# Recognizing a strand edge on a type-4 uracil-DNA glycosylase

An exposed strand edge offers backbone hydrogen bonds that water can satisfy just as well as a protein. A binder must pair with it while fitting the mixture of nonpolar and charged side chains nearby. This is the problem on a type-4 uracil-DNA glycosylase from Eubacteriales, approached here with a 64-residue minibinder. Structures are generated by computer, and binding effects are predicted from them rather than measured.

Target: MLKKLDNLYKDIALCTKCPLAADRTNPVRDNGDPEKAAAVLVGEAPGANEVKYGIPFAGEAGKKLSGYLALAGLAREDVYITNVVRCRPTSNGGRRNRTPSREIPSCGDWLNSELAIIRPKTVVTLGNISLKWICGKQYNIGNCHGKLLKAGDMAIIPMYHPAAAIYRRELDELIRAEFQKLGYYLKGNGLC

Starting binder: MTVLERAAREAGTPIYIHDWDDPELKAIGRRLEAARSRRERREIYDALPEDQQAFVSLPFPPLQ

In silico complex, binder last:
């Protein structure tokens, strides 16, 4: 597993499948330990802080995620964190983060390879982009949060992206409650 | 084909979707917890529809 992931991330670092490669400065790699992780968390894309430090969820949304994980009885080192899109999508001359769009079909295959190597029993999708990539375009976070999707021994647990609570404060309590349920679920399956 | 669709095809199962707080699943969980033996727990589990089996923990290892 770890050697295959190391090789995969070497290939990701050299990727030119989309225009974001031209501005790539620091591949986001510090994901966690996939052999010990209680779950794999899948976000949308790196932002400015993530590319600066080379780690996923390094900004304001990352602080919220750590708080939500604590309600599940988890520290950040207890999970493996990755994204659908590997390079920072930008607008306004590189000044602002942007929601990925055309990058998803080009970049999402890296995530598929990553998940095929890890073979997680539990995947938590964070927001619509990861939900739709992993499960299908017919799924929407507004209808799927608070549900559990099962295929064989794989479980997908859709969650709102932590950044959503920044803009829609009413979501904070909902997301907190759902991460508490995630904690019960993982404990019942002996994963954490 | 998505990650979820591939997992379902490889397992030979449909994709199952349930709420975490489904009262029927909670009642099944209570029945499994109240079972007096591994054999009784396995019998309860085996009688469940496949979609409900997918959401509850398997009982203790199979009896020999």
């Amino acid at each position: 597993m770890l050697k295959k992931l190391d090789n995969l991330y070497k290939d990701i670092a050299l990727c030119t499948k989309c225009p974001l490669a031209a501005d790539r400065t620091n591949p986001v790699r510090d994901n966690g330990d996939p052999e010990k992780a209680a779950a794999v968390l899948v976000g949308e894309a790196p932002g400015a802080n993530e590319v600066k430090y080379g780690i996923p969820f390094a900004g304001e949304a990352g602080k919220k995620l750590s708080g939500y994980l604590a309600l599940a009885g988890l520290a950040r080192e207890d999970v493996y964190i990755t994204n659908v899109v590997r390079c920072r999508p930008t607008s306004n001359g590189g000044r602002r983060n942007r929601t990925p769009s055309r990058e998803i079909p080009s970049c999402g295959d890296w995530l598929n390879s990553e998940l095929a190597i890890i073979r997680p029993k539990t995947v938590v999708t964070l927001g619509n982009i990861s939900l739709k990539w992993i499960c299908g375009k017919q799924y929407n976070i507004g209808n799927c949060h608070g549900k559990l999707l099962k295929a064989g021994d794989m479980a997908i647990i859709p969650m709102y992206h932590p950044a959503a609570a920044i803009y829609r404060r009413e979501l904070d309590e909902l997301i907190r409650a759902e991460f508490q349920k995630l904690g019960y679920y993982l404990k019942g399956n002996g994963l954490c | 084909m998505t990650v979820l669709e591939r997992a379902a095809r490889e397992a030979g199962t449909p994709i199952y979707i349930h709420d975490w707080d489904d009262p029927e699943l909670k009642a099944i969980g209570r029945r499994l917890e109240a079972a007096r033996s591994r054999r009784e727990r396995r019998e309860i589990y085996d009688a469940l529809p496949e979609d409900q089996q997918a959401f509850v923990s398997l009982p203790f290892p199979p009896l020999q």

The binder's first helix initially rests against target I134, C135 and M154, while Y16 and H18 pair their backbones with target K150 and L148. Residues numbered above 64 always belong to the target. Each candidate is made from, and compared with, the incumbent, the best design so far.

## The first helix and the paired strand

Together, L4->S, I15->D and F55->I are predicted to be highly unfavorable for binding. No reliable pose emerges. In the incumbent, L4 nestles against C135, L149 and A151, F55 covers L148 and K150, and I15 only grazes the target. Lost nonpolar coverage is a plausible cause, though the edits cannot be separated.

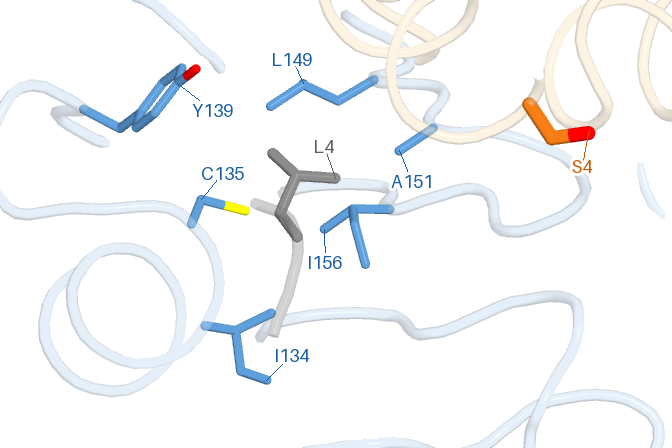
L4->S beside target C135, L149 and A151, with the old side chain gray, the new one orange and target residues blue, as in all close-ups. Each close-up shows one of several predicted models, with close polar atoms joined by dashes; the text follows the consensus of the predictions, so the two can differ.

Once W20->L and A54->S are introduced, the predicted interaction weakens sharply. W20 spans G146, K147, L148, I157, K181 and L182, and A54 touches K150. Leucine is smaller than tryptophan and serine more polar than alanine, but without a dependable pose the cause stays open.

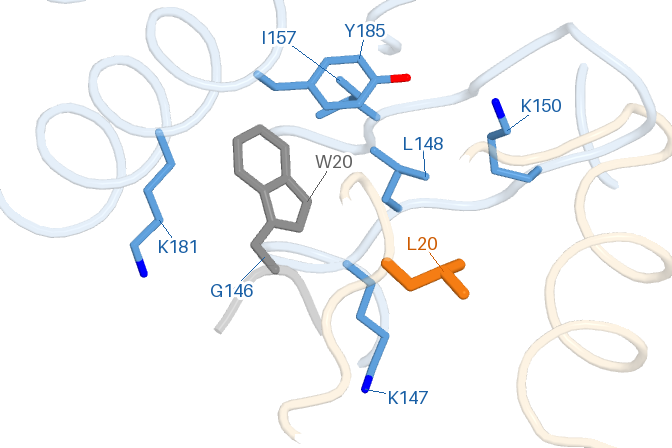
W20->L near target L148, I157 and K181, overlaid on the incumbent's pose.

The T2->S, F55->H variant's predicted grip is far looser than before. T2 hydrogen-bonds to the backbone of I134 and C135. Serine keeps the necessary hydroxyl, so its missing methyl or the more polar ring at 55 may matter; the placement is too uncertain to tell.

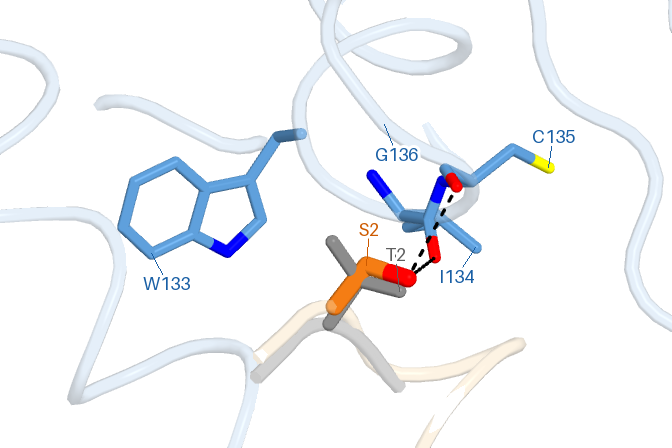
T2->S beside target I134 and C135.

With L4->F, E5->L and I15->Q, the binder may well bind much less avidly, according to the prediction. It finds no convincing pose. E5 and I15 are peripheral, whereas phenylalanine could crowd the patch that L4 occupies.

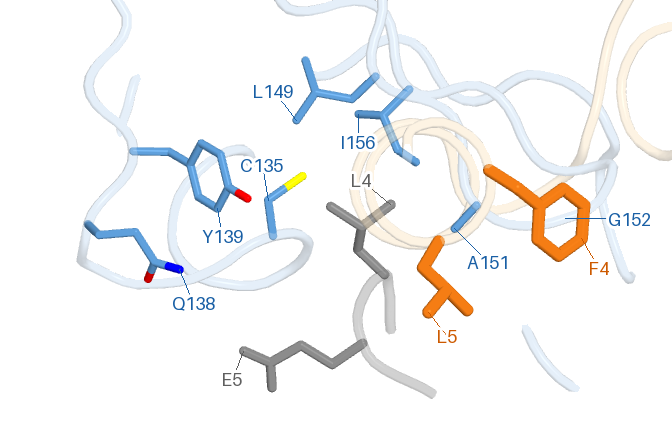
L4->F and E5->L near target C135, Q138 and L149, overlaid on the incumbent's pose.

The pair L4->I and H18->F is predicted to favor binding. Both positions keep their backbone hydrogen bonds. I4 adds I156 to leucine's contacts, and F18 lies against L148 and K150, which F55 leaves. A phenyl ring plausibly suits leucine and the hydrocarbon stem of lysine. Both edits enter the incumbent.

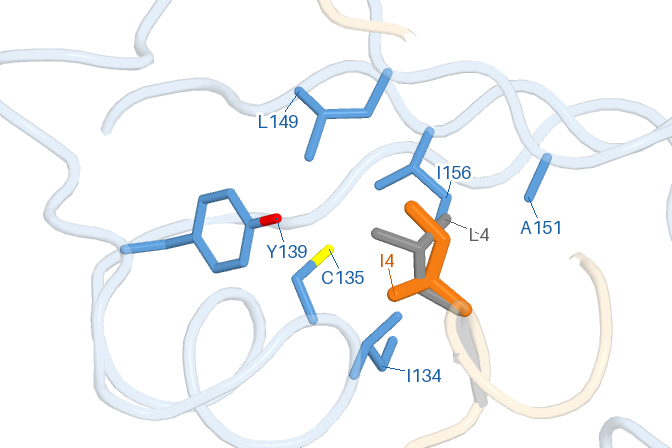
L4->I among target C135, L149, A151 and I156.

## The loop after the strand and the fourth helix

Once V3->I and W20->P are introduced, the predicted interaction persists essentially unaltered. I3 exchanges L115 for N112 while keeping I134 and M154. Proline gives up tryptophan's contacts with I157, K181, L182 and Y185, but binder F60 now meets Y185, perhaps compensating. The incumbent stays.

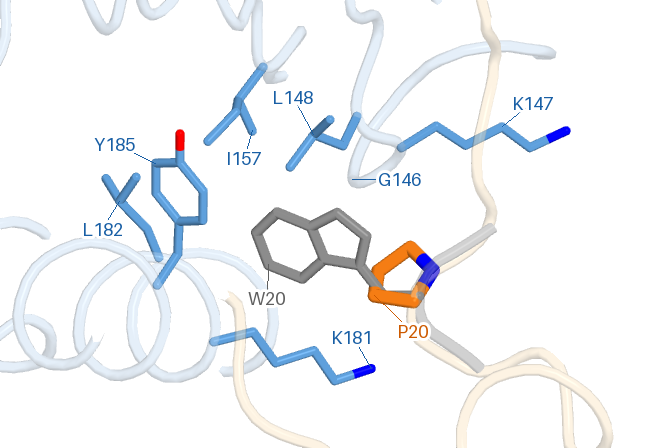
W20->P near target I157, K181, L182 and Y185.

The V3->I, W20->P, P59->M variant has a tighter predicted grip. Only methionine distinguishes it from the previous candidate, so that edit makes the difference in this setting. Whereas P59 touches N189, M59 reaches L148 and Y184, its flexible nonpolar chain probably covering surface near the space tryptophan vacates. All three edits are carried forward.

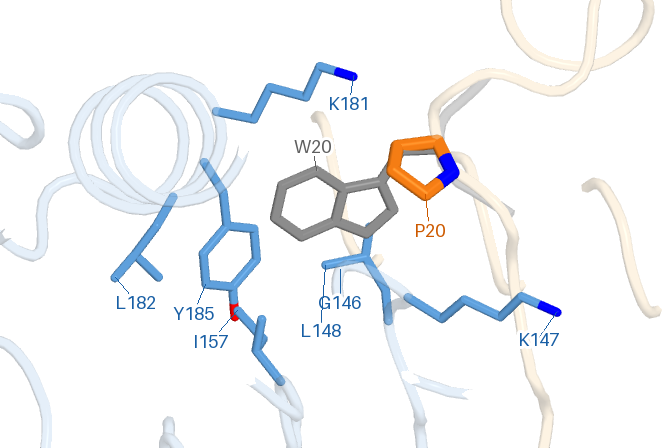
W20->P with target G146, K147 and L148 drawn.

With I15->M and M59->K, the binder is expected to bind less avidly. M15 gains contact with Y139, but K59 leaves L148 and Y184 and merely brushes G188 and N189. T2 also loses its hydrogen bonds. Lysine's charged tip probably favors water over the surface methionine covers.

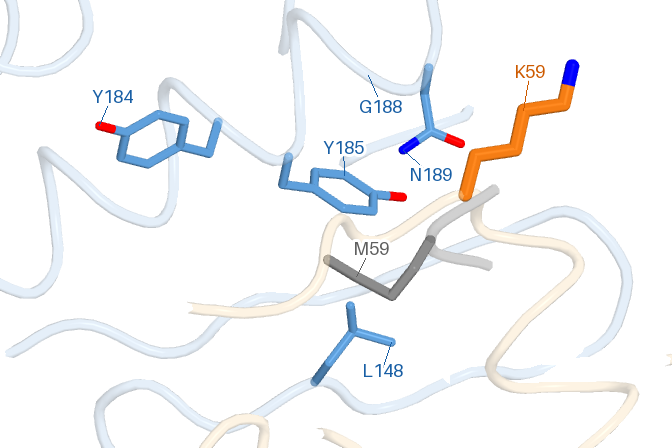
M59->K near target L148, Y184, G188 and N189.

The combination I4->L, F18->H and L58->F is computed to be unfavorable for binding. The two reversions surrender contacts with I156 and K150, respectively. L58 sits against L148, K150 and Y185; F58 trades Y185 for T122, A155, I157 and N189. Meanwhile I17 loses K147 and A54 loses K150, suggesting that the larger ring displaces other parts of the binder.

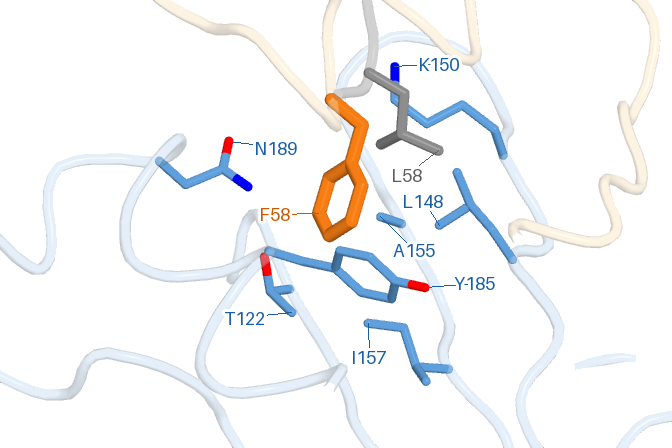
L58->F among target T122, L148, K150 and I157.

## The strand's flanks and neighboring helices

Once T13->I and D21->T are introduced, the modelled interaction weakens greatly. Isoleucine still touches G152 but cannot make threonine's hydrogen bond to its backbone. Neutral T21 forfeits the salt bridge to K181. Either loss could be responsible, since both remove a matched polar interaction beside the strand.

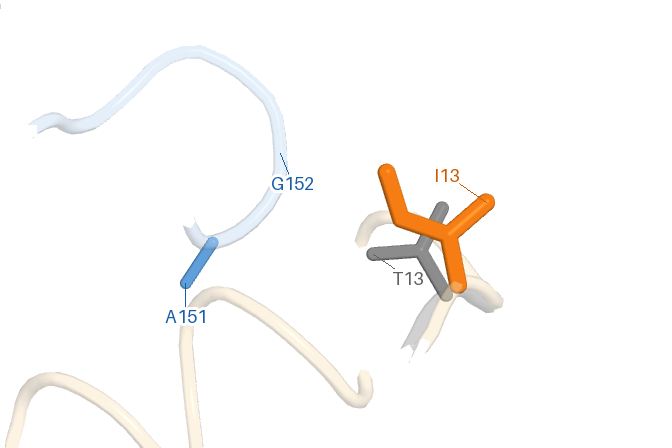
T13->I beside target A151 and G152.

The I3->V, I4->L, L58->F variant's grip is predicted to be looser. V3 returns to L115, and this time L4 retains I156. F58 spreads onto T122, A155 and I157, yet I17 and A54 again lose their contacts. The recurrence casts suspicion on bulk at 58, although I4->L accompanies it both times.

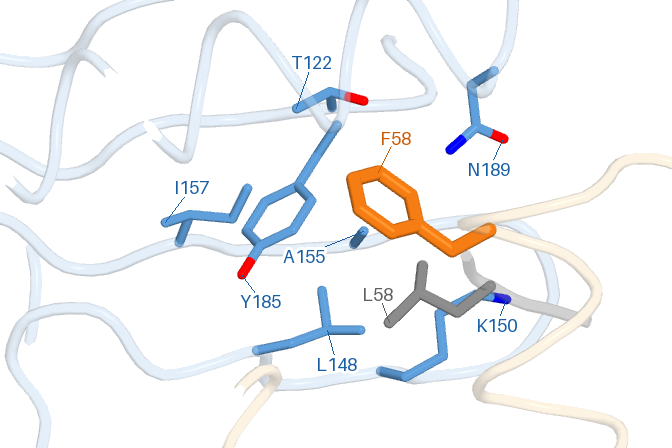
L58->F near target A155, I157 and Y185.

With I15->Q and Y16->D, predicted binding is far less avid, and no pose is trustworthy. Y16 both pairs with K150 and leans on it. Aspartate might attract that lysine, but it offers little packing surface and is a poor strand former, which may outweigh its charge.

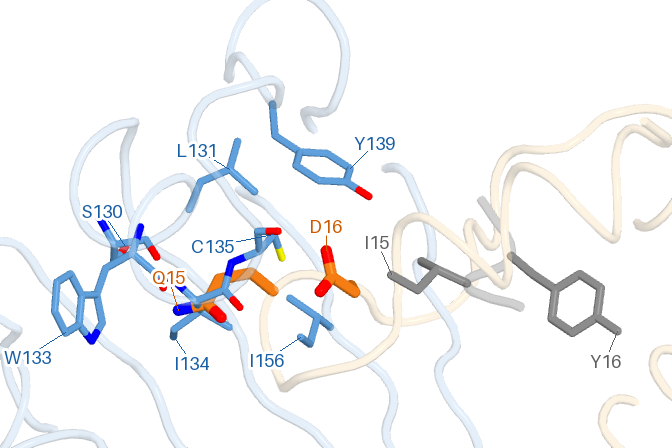
Y16->D and I15->Q overlaid on the incumbent's pose, with target I134, C135 and Y139 drawn.

Together, I15->D and E33->P are strongly unfavorable for predicted binding, again leaving the placement unresolved. Both original residues only skim the target, so contacts explain little. Proline may disrupt the binder's second helix, or aspartate the approach to its strand.

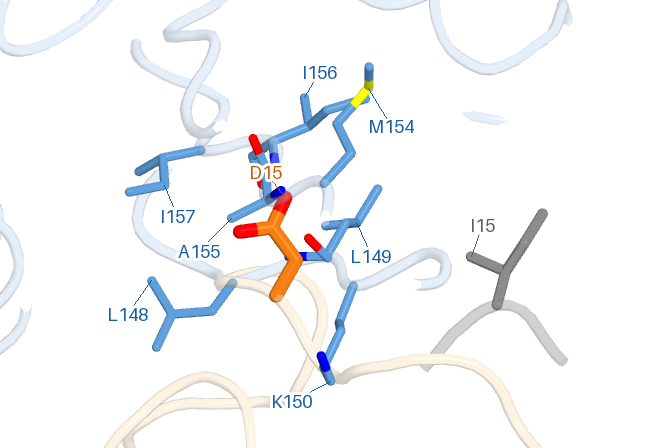
I15->D overlaid on the incumbent's pose, with target L149, K150 and M154 drawn.

## The binder's C-terminal region

Once F18->H, A54->S and P61->R are introduced, the computed interaction weakens. R61 leaves proline's contact with N189 and hydrogen-bonds to the backbone of K187 and G188. However, H18 and S54 both lose their packing against K150, and I17 leaves K147. The new peripheral bonds apparently do not repay the lost coverage.

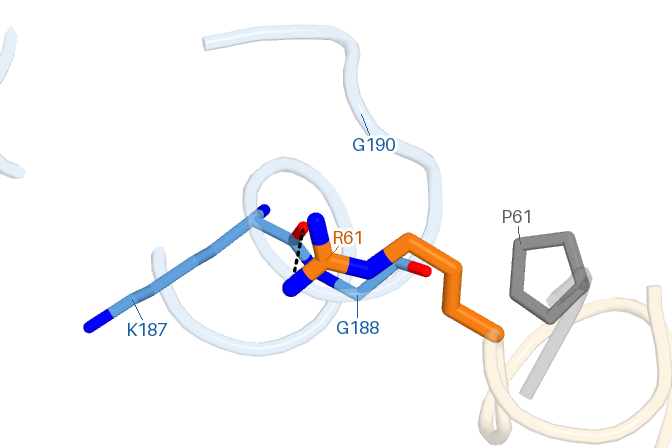
P61->R beside target K187, G188 and G190.

The S57->D, F60->Y variant's predicted grip is tighter than before. Neither original residue has a persistent contact in the incumbent. D57 lies lightly against K150, Y60 brushes G190 and L191, and M59 gains G190, while L58 and P61 release N189. Attraction between aspartate and lysine may help, but these slight contacts do not settle the cause. Both edits are kept.

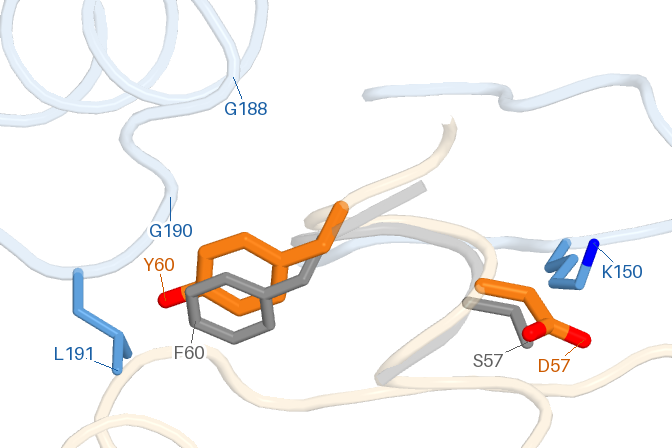
F60->Y and S57->D near target K150, G190 and L191.

## What the site asks of a binder

This last incumbent is the best design overall, with a confidently modelled interface and far better predicted binding than the start. It carries V3->I, L4->I, H18->F, W20->P, S57->D, P59->M and F60->Y.

Final binder: MTIIERAAREAGTPIYIFDPDDPELKAIGRRLEAARSRRERREIYDALPEDQQAFVDLMYPPLQ

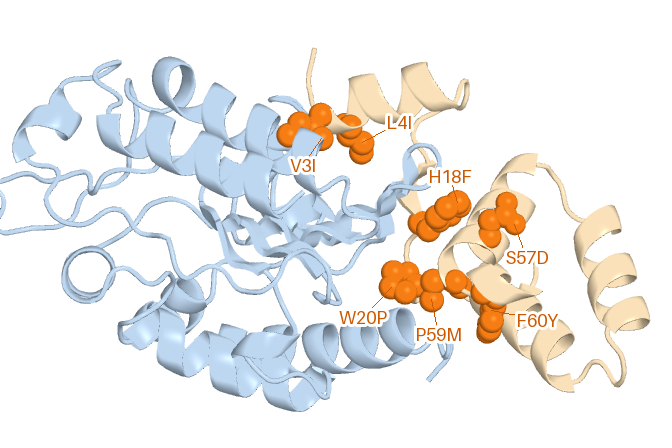
The final complex, with the target pale blue, the binder pale orange and side chains that differ from the start as orange spheres.

The predictions favor a paired strand with aromatic residues at binder positions 16 and 18 against target K150. Branched aliphatic residues at 3 and 4 suit the patch around I134, C135 and M154. Leucine at 58 and methionine at 59 cover L148 and Y185, with alanine at 54 beside K150; in this arrangement, position 20 needs no large ring. The favored designs keep threonines at 2 and 13 for hydrogen bonds to the target backbone, and aspartate at 21 for K181. D57 and Y60 help as a pair.

The predictions disfavor candidates with polar residues at 15 or 54, aspartate at 16, serine or phenylalanine at 4, phenylalanine at 58, lysine at 59 or proline at 33. These warnings are tentative, because each edit is tested alongside others.